Side-chain replacements in a minibinder against dihydroneopterin aldolase

The target is dihydroneopterin aldolase from Campylobacter, an enzyme of folate biosynthesis. The sequence used here may represent one domain of the protein.

Target sequence: MQEFKLKIKDLEFETIIGILDFEREKKQRIVLNAEFLYEFSEEILDYRLLREFLLQAFDKNFDTLENALVYFQEHIPKNFKNITYFHIELSKTQIFKDCLVSVSLEYKR

Starting design, a minibinder of 77 residues: GQEEIDKLSDEELEKEMRKKFKKLMKRLLKRGMTEKSVFFLIKNLGENRFGDSKRVKRLTKKVAKKLYKEVKKELAQ

Computed backbone of the complex, before any changes:
């Protein structure tokens, strides 16, 4: 079975996320980095569709980066049946002046 | 959040849905995405923006079907 890797690199967006008071009140910039392994089949993995799906999740205004990643763990396999693996990293770019803070999740079918 | 959505009448919620859905739908159709993909993304947007209740799912379908006809007609010009 032929498998391919799709990478979505440095997808930037703004969202309400985090448990601190100022985080609940003001959008912050998040950078998403992901890679997906998928089986090549008659139903082609549309990266435009996948990108939109990832962005739309953050309309939920998750409390934590972990909650967003758990949402992806549950919903990506349900909606994209040919994905067999993914790794998604979410980075807060504005918490500190001198570093990024990131959390990631790995899913295997 | 969801408390604000629950306070809206169906008519008010449909109006908010139209604003959000129409912009996305036009963009997706202009980029050549299929009808199936467009409805999938609109369904997802409705759930994530307005909640996953039975009411929201029903209104999302209603608004999306009507908008699809309108937007297809507008883009066929």
């Amino acid at each position: 079975m032929q498998e391919f890797k799709l990478k979505i690199k440095d997808l930037e967006f703004e969202t309400i996320i985090g448990i601190l008071d100022f985080e609940r009140e003001k959008k912050q910039r998040i950078v998403l980095n992901a890679e997906f392994l998928y089986e090549f089949s008659e139903e082609i993995l549309d990266y435009r569709l996948l990108r939109e799906f990832l962005l739309q999740a953050f309309d939920k205004n998750f409390d934590t980066l972990e909650n967003a990643l758990v949402y992806f763990q549950e919903h990506i396999p349900k909606n994209f049946k040919n994905i067999t693996y993914f790794h998604i990293e979410l980075s807060k770019t504005q918490i500190f002046k001198d570093c990024l803070v990131s959390v990631s999740l790995e899913y295997k079918r | 959040g969801q408390e604000e959505i629950d306070k809206l009448s169906d008519e008010e919620l449909e109006k908010e849905m139209r604003k959000k859905f129409k912009k996305l739908m036009k963009r997706l159709l202009k980029r050549g995405m299929t009808e199936k993909s467009v409805f999938f993304l609109i369904k997802n947007l409705g759930e994530n923006r307005f909640g996953d209740s039975k009411r929201v799912k029903r209104l999302t379908k209603k608004v999306a079907k009507k908008l699809y006809k309108e937007v297809k007609k507008e883009l066929a010009q």

The site is mostly helical. Target residues L49, F53, Y71 and F80 offer nonpolar surface, among charged and polar neighbors that include D46, R48, R51, E52, Q56, D59, K60 and N79. The binder faces them with its second and third helices and the loop in between. All structures and effects described here are predictions from a model, and none has been checked by experiment.

Each variant is made from, and compared with, the working design, meaning the best design so far. At first this is the starting design.

The variant L45->R + N48->A ranks lower than the starting design. Both positions lie in the binder's third helix. Beforehand, L45 only grazes target Q56 and D59, while N48 lies against target K60 and hydrogen bonds to Y71 and the backbone of Q56. The variant cannot be placed reliably on the target, so there are no new contacts to read, and this pair alone does not tell us which replacement is responsible.

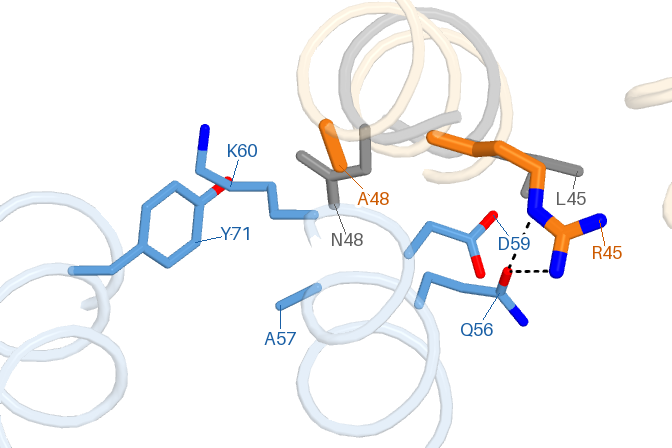
Binder replacements L45->R + N48->A, with old side chains in gray, new ones in orange, and target Q56, A57, D59, K60 and Y71 in blue. Dashes in these pictures mark polar contacts in a single prediction; some don't hold up in repeat predictions, and the text doesn't count them.

R27->K, in the second helix, leaves the ranking about unchanged. The arginine forms a salt bridge with target E52 but also sits near the positive charge of target R51, whereas lysine makes no lasting contact. An attraction and a repulsion may be disappearing together. The working design keeps R27.

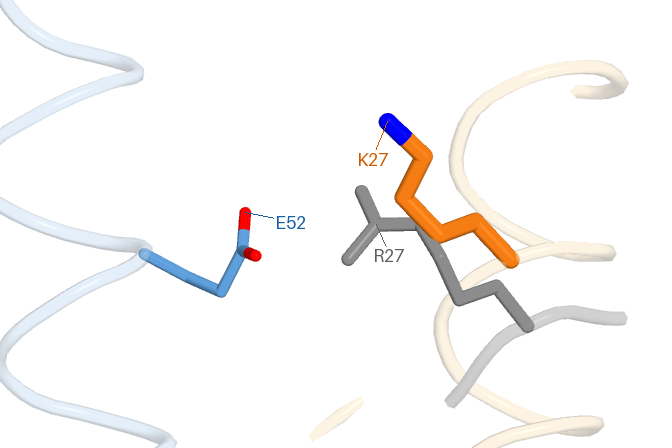
Binder replacement R27->K beside target E52.

S37->I, in the third helix, is computed to be strongly unfavorable. Serine makes only slight contact with target L49, and with isoleucine the model finds no convincing arrangement of the complex. One possible reason is that a side chain branching right next to the backbone does not fit here.

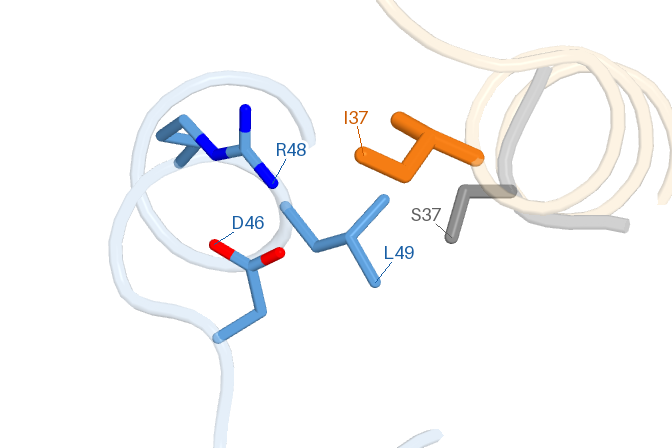
Binder replacement S37->I with target D46, R48 and L49.

With R31->N + R49->M, the design ranks about the same, and neither replacement is kept. Binder position 31, in the second helix, hydrogen bonds to target R48 both before and after, as one might expect of a bond made through the backbone. In the third helix, methionine rests against target D59, which the arginine hardly reaches, but the closer contact brings no evident advantage.

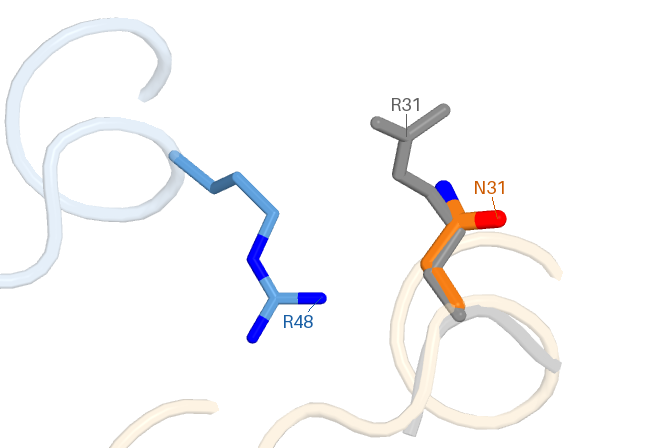
Binder replacement R31->N next to target R48.

M33->F, in the loop between the two helices, is predicted to improve binding. Methionine lies against target R48 and L49, and phenylalanine against R48 and E52. Long charged side chains have nonpolar stretches behind their tips, and a flat, rigid ring probably covers these better than a flexible chain does. The gain comes despite the loss of the hydrogen bond from binder N44 to target Q56. This variant becomes the working design.

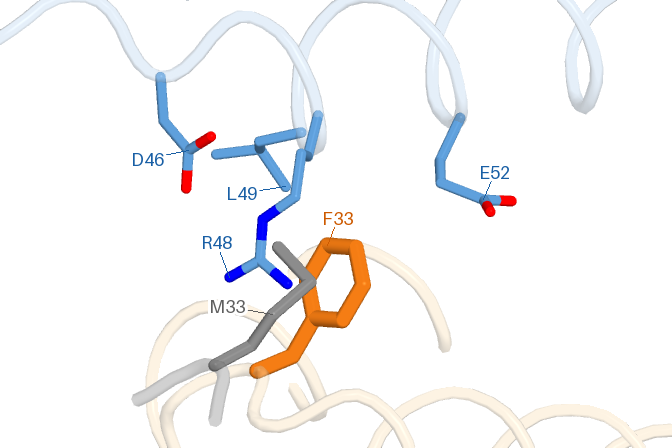
Binder replacement M33->F among target D46, R48, L49 and E52.

R49->L is computed to be neutral and is not adopted. Like methionine earlier, leucine turns the arginine's marginal contact with target D59 into closer packing. A nonpolar side chain presumably has little to gain from lying against a small, charged aspartate.

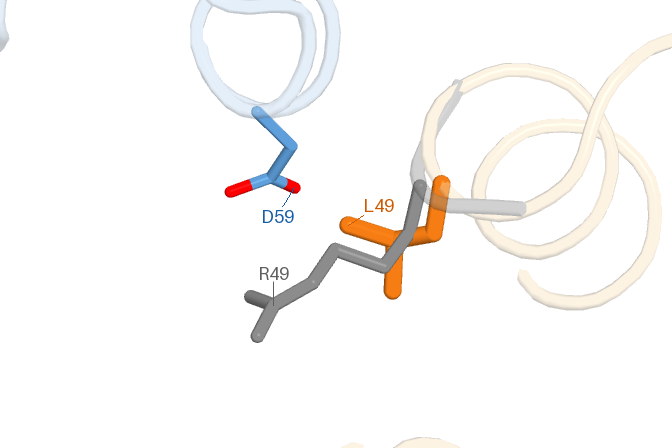
Binder replacement R49->L beside target D59.

F40->S, in the third helix, ranks far lower. The phenylalanine nestles among target L49, F53, N79 and F80, a largely hydrophobic patch, whereas serine keeps only a faint contact with N79. Binder F33 now reaches target L49, and binder L41 reaches target F53, but these additions apparently cannot make up for the surface that the ring buried.

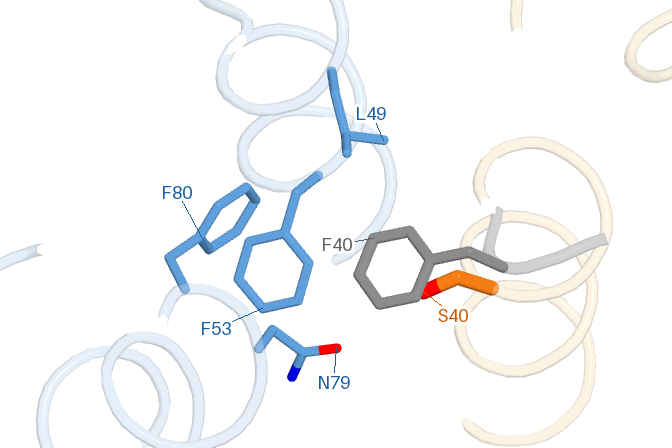
Binder replacement F40->S with target L49, F53, N79 and F80.

Back in the loop, F33->V is predicted to impair binding severely. In place of a ring resting on target R48 and E52, there is now no dependable model of the complex. Valine is hydrophobic too, so hydrophobicity alone seems insufficient, and its short, branched side chain probably lacks the reach.

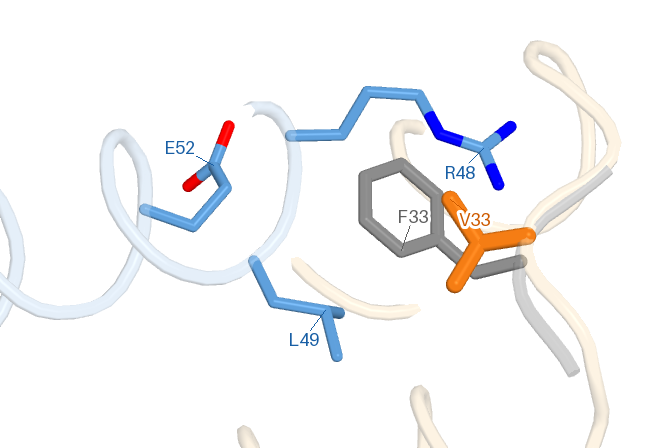
Binder replacement F33->V near target R48, L49 and E52.

F40->Y is computed to be highly unfavorable. Tyrosine adds only a hydroxyl to the ring that sits among target L49, F53, N79 and F80, yet the binder no longer has a well-defined placement. A reasonable inference is that the patch offers the hydroxyl either no room or no hydrogen-bond partner. Whether a replacement is conservative depends on its surroundings.

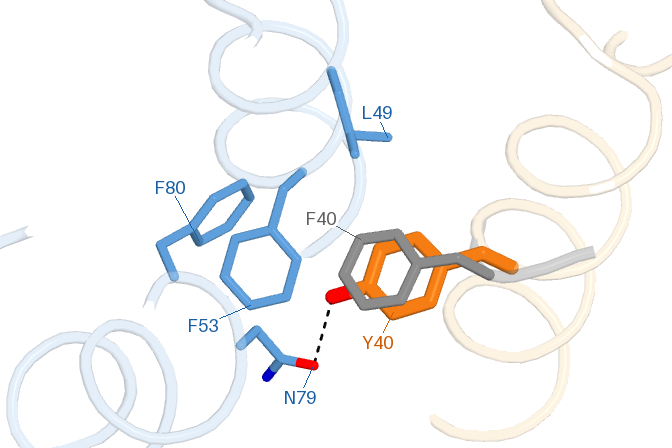
Binder replacement F40->Y with target L49, F53, N79 and F80.

The pair F33->Q + N48->L ranks far below the working design. Glutamine only brushes target D46, R48, L49 and E52, where the ring packed closely against R48 and E52, and binder R31 loses its backbone hydrogen bond to target R48. At binder position 48, leucine trades the asparagine's hydrogen bonds for packing against target Q56, A57, K60 and Y71. The valine result makes loss of the ring a likely contributor, but the two effects are not separated.

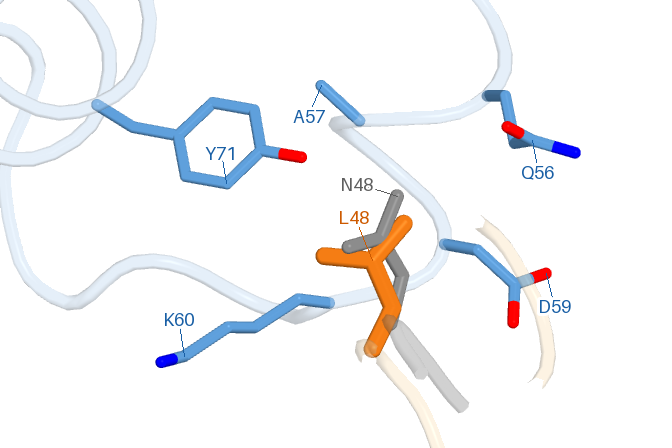
Binder replacement N48->L with target Q56, A57, D59, K60 and Y71.

For F33->D, the prediction is greatly impaired binding. Aspartate forms a salt bridge with target R48, but the ring's packing against R48 and E52 is gone, and binder R31 now brings its positive charge close to target R48. An exposed ion pair competes with water, which may be why it is such a poor exchange for a well-seated ring.

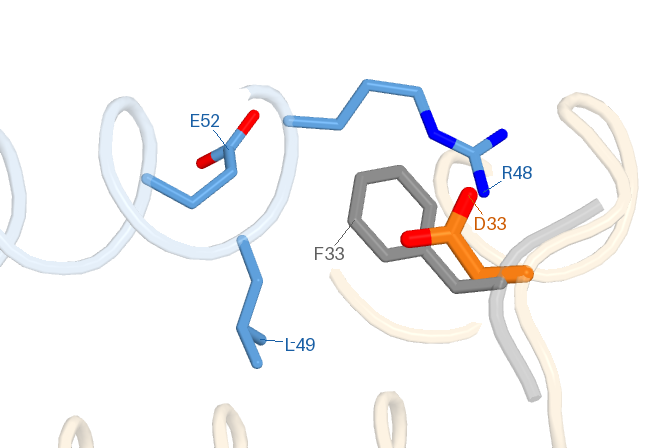
Binder replacement F33->D near target R48, L49 and E52.

N48->A on its own ranks about level with the working design, which keeps the asparagine. Alanine gives up the hydrogen bonds to target Q56 and Y71 and only skims that region, and binder L41 loses a backbone hydrogen bond to Q56. In possible compensation, binder K20 forms a salt bridge with target D59, while binder L24 and L41 settle against target Q56 and F53, respectively. This tolerance points to L45->R as the harmful part of the first variant, although the working design has changed since then.

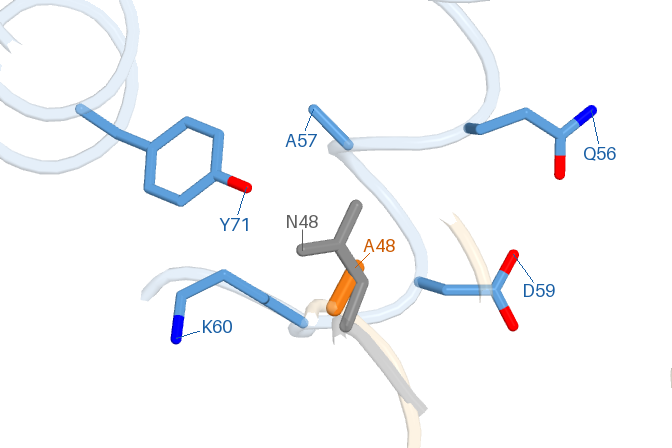
Binder replacement N48->A with target Q56, A57, D59, K60 and Y71.

L28->Y, in the second helix, has no appreciable effect on predicted binding. Tyrosine retains the leucine's packing against target E52 and adds hydrogen bonds to E52 and Q56, and binder F33 gains contact with target L49. However, binder R27 loses its salt bridge to E52, so the gains and the loss may cancel. L28 stays.

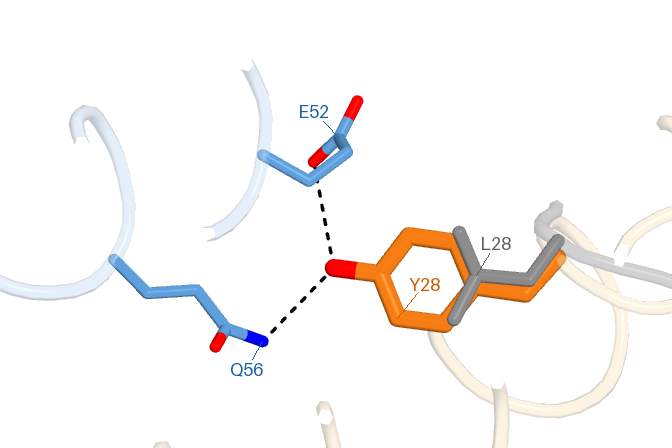
Binder replacement L28->Y beside target E52 and Q56.

Together, L41->A + N44->T in the third helix are computed to be very unfavorable. In the working design, L41 lies across target L49, E52 and Q56, and N44 rests on target F53. The variant gives no trustworthy complex to compare. Alanine would remove much of the leucine's packing, and threonine tends to suit helices poorly, but the blame cannot be assigned to either alone.

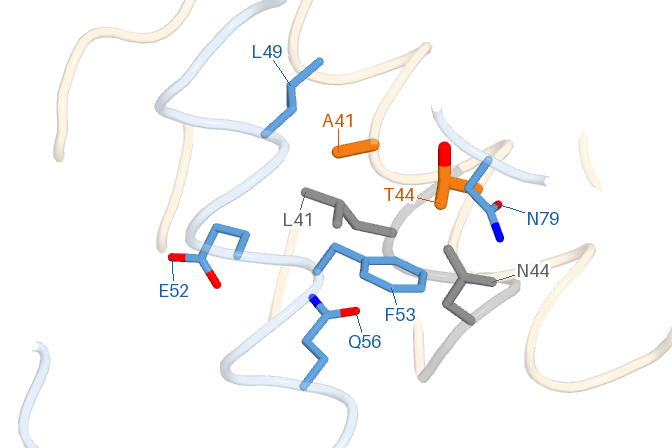
Binder replacements L41->A + N44->T with target L49, E52, F53, Q56 and N79.

L24->R, in the second helix, ranks higher. Leucine scarcely meets target Q56, whereas the longer arginine hydrogen bonds to it and forms a salt bridge with target D59. Binder R49 also comes to lie against D59. A polar side chain seems a better match for this polar part of the site. The working design now carries R24 and F33.

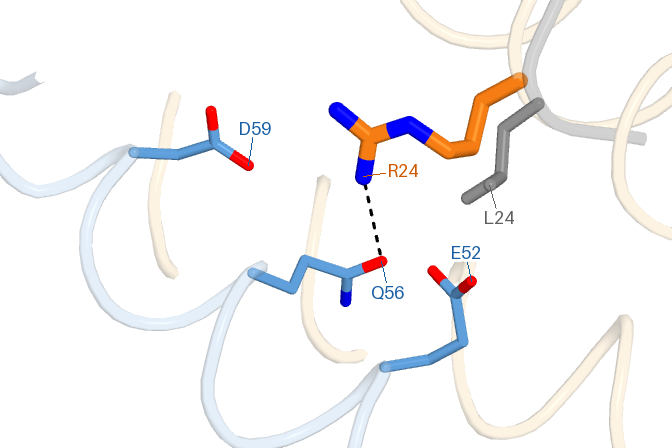
Binder replacement L24->R near target E52, Q56 and D59.

Reversing that charge with R24->E leaves predicted binding about the same. Glutamate loses the arginine's bonds to target Q56 and D59 and sits near the like charge of target E52. Target D59 also loses its packing with binder L45 and a salt bridge with binder R49. The contacts do not explain this tolerance, and they warn against crediting the previous gain to the salt bridge of R24. Arginine is retained.

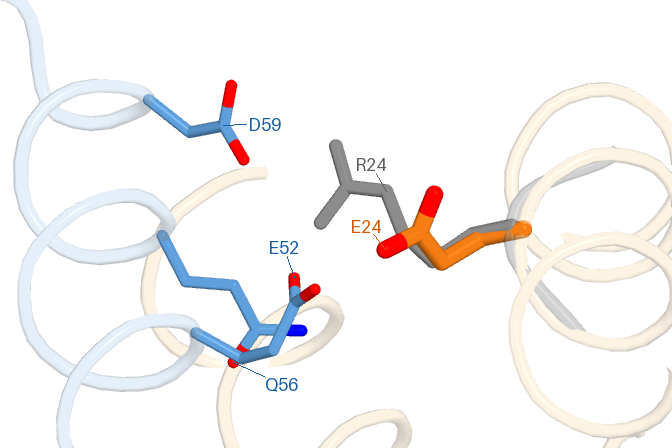
Binder replacement R24->E near target E52, Q56 and D59.

F33->L ranks lower than the working design. Leucine lies against the same target residues as the ring, R48 and E52. The backbone hydrogen bond to target R48 shifts from binder R31 to G32, binder S37 closes in on target L49, and binder N44 regains its hydrogen bond to target Q56. These contacts show no obvious deficit, but a broad, flat ring may simply cover the surface better. F33 remains.

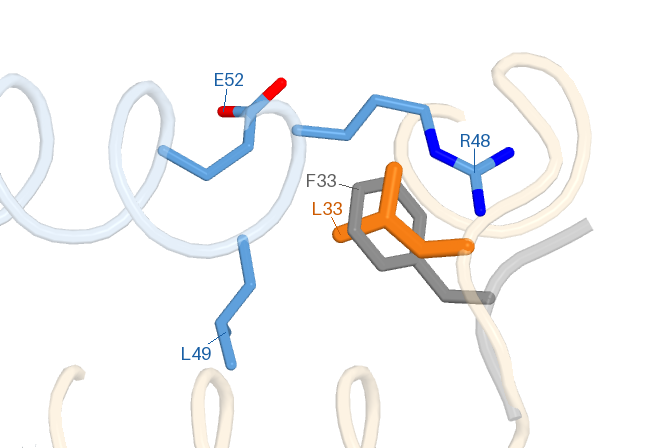
Binder replacement F33->L with target R48, L49 and E52.

S37->Q + R49->L is computed to be favorable. Glutamine hydrogen bonds to target D46 and packs against target L49, which serine only grazes. The new binder leucine keeps contact with target D59 but gives up the arginine's salt bridge. Nearby, binder N44 gains a hydrogen bond to target N79, and binder N48 loses its bond to target Y71 while gaining one to the backbone of A57. Because R49->L alone is neutral in an earlier working design, glutamine is the likelier source of the gain, though it is not tested alone. Both replacements enter the working design.

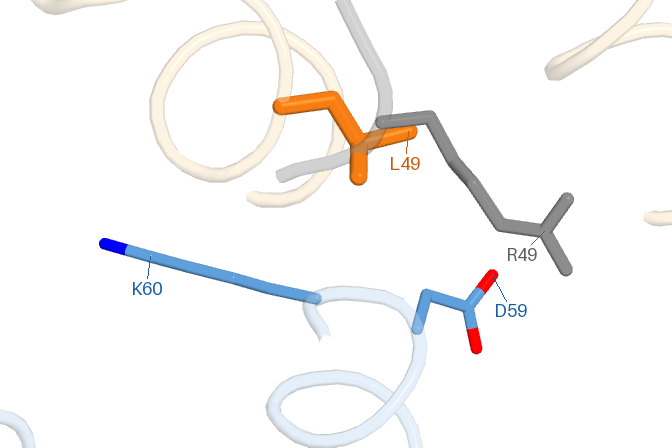
Binder replacement R49->L beside target D59 and K60.

Q37->E is predicted to impair binding and is not kept. Glutamate has nearly the shape of glutamine and still rests on target L49, but it cannot donate a hydrogen bond to target D46 and instead puts a negative charge beside it. Binder R31 also loses its backbone hydrogen bond to target R48. A new salt bridge from the glutamate to R48 apparently does not cover these costs.

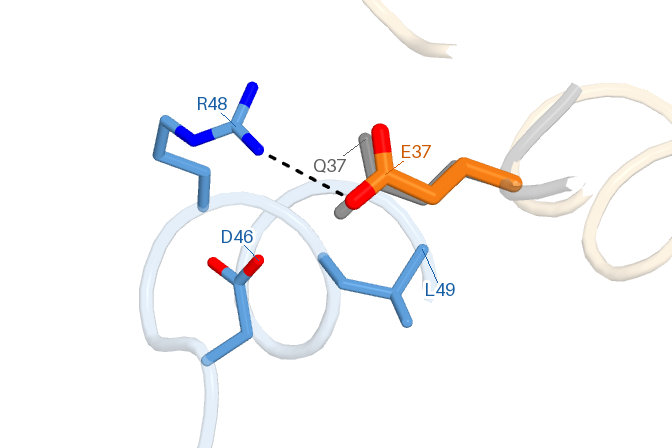
Binder replacement Q37->E with target D46, R48 and L49.

The best design overall therefore carries L24->R + M33->F + S37->Q + R49->L. It ranks far higher than the starting design, and its interface is predicted with confidence.

Final sequence: GQEEIDKLSDEELEKEMRKKFKKRMKRLLKRGFTEKQVFFLIKNLGENLFGDSKRVKRLTKKVAKKLYKEVKKELAQ

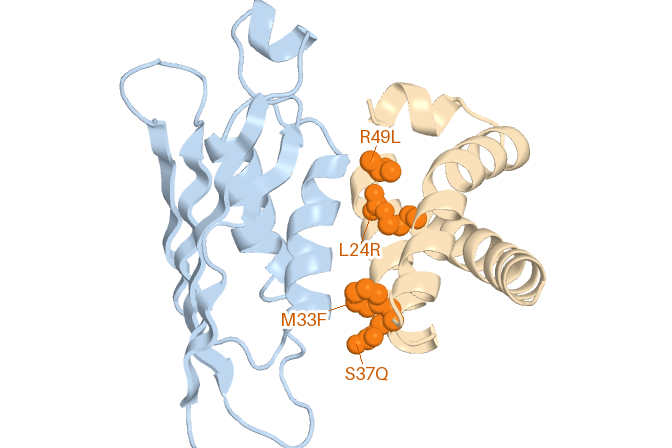
The whole final complex, with the target in pale blue, the binder in pale orange and the side chains that differ from the start as orange spheres.

What the predictions favor against this target is a closely fitted hydrophobic center with polar side chains around it. Binder position 40 calls for phenylalanine against target L49, F53, N79 and F80, with both serine and tyrosine ranking far lower. Position 33 does best with phenylalanine lying on target R48. Methionine and leucine are poorer there, and valine and aspartate much poorer. Binder L41, N44 and L45 line the target helix and are worth keeping, although the evidence for them comes only from paired replacements.

Around that center, the predictions favor a neutral hydrogen-bond donor at binder position 37, where glutamine reaches target D46, and a long polar side chain at position 24, where the sign of the charge seems to matter little. Binder positions 27, 28, 31, 48 and 49 each tolerate some change. The things to avoid are shrinking either phenylalanine or making it more polar, placing isoleucine or a negative charge at position 37, and giving up good packing for the sake of a salt bridge.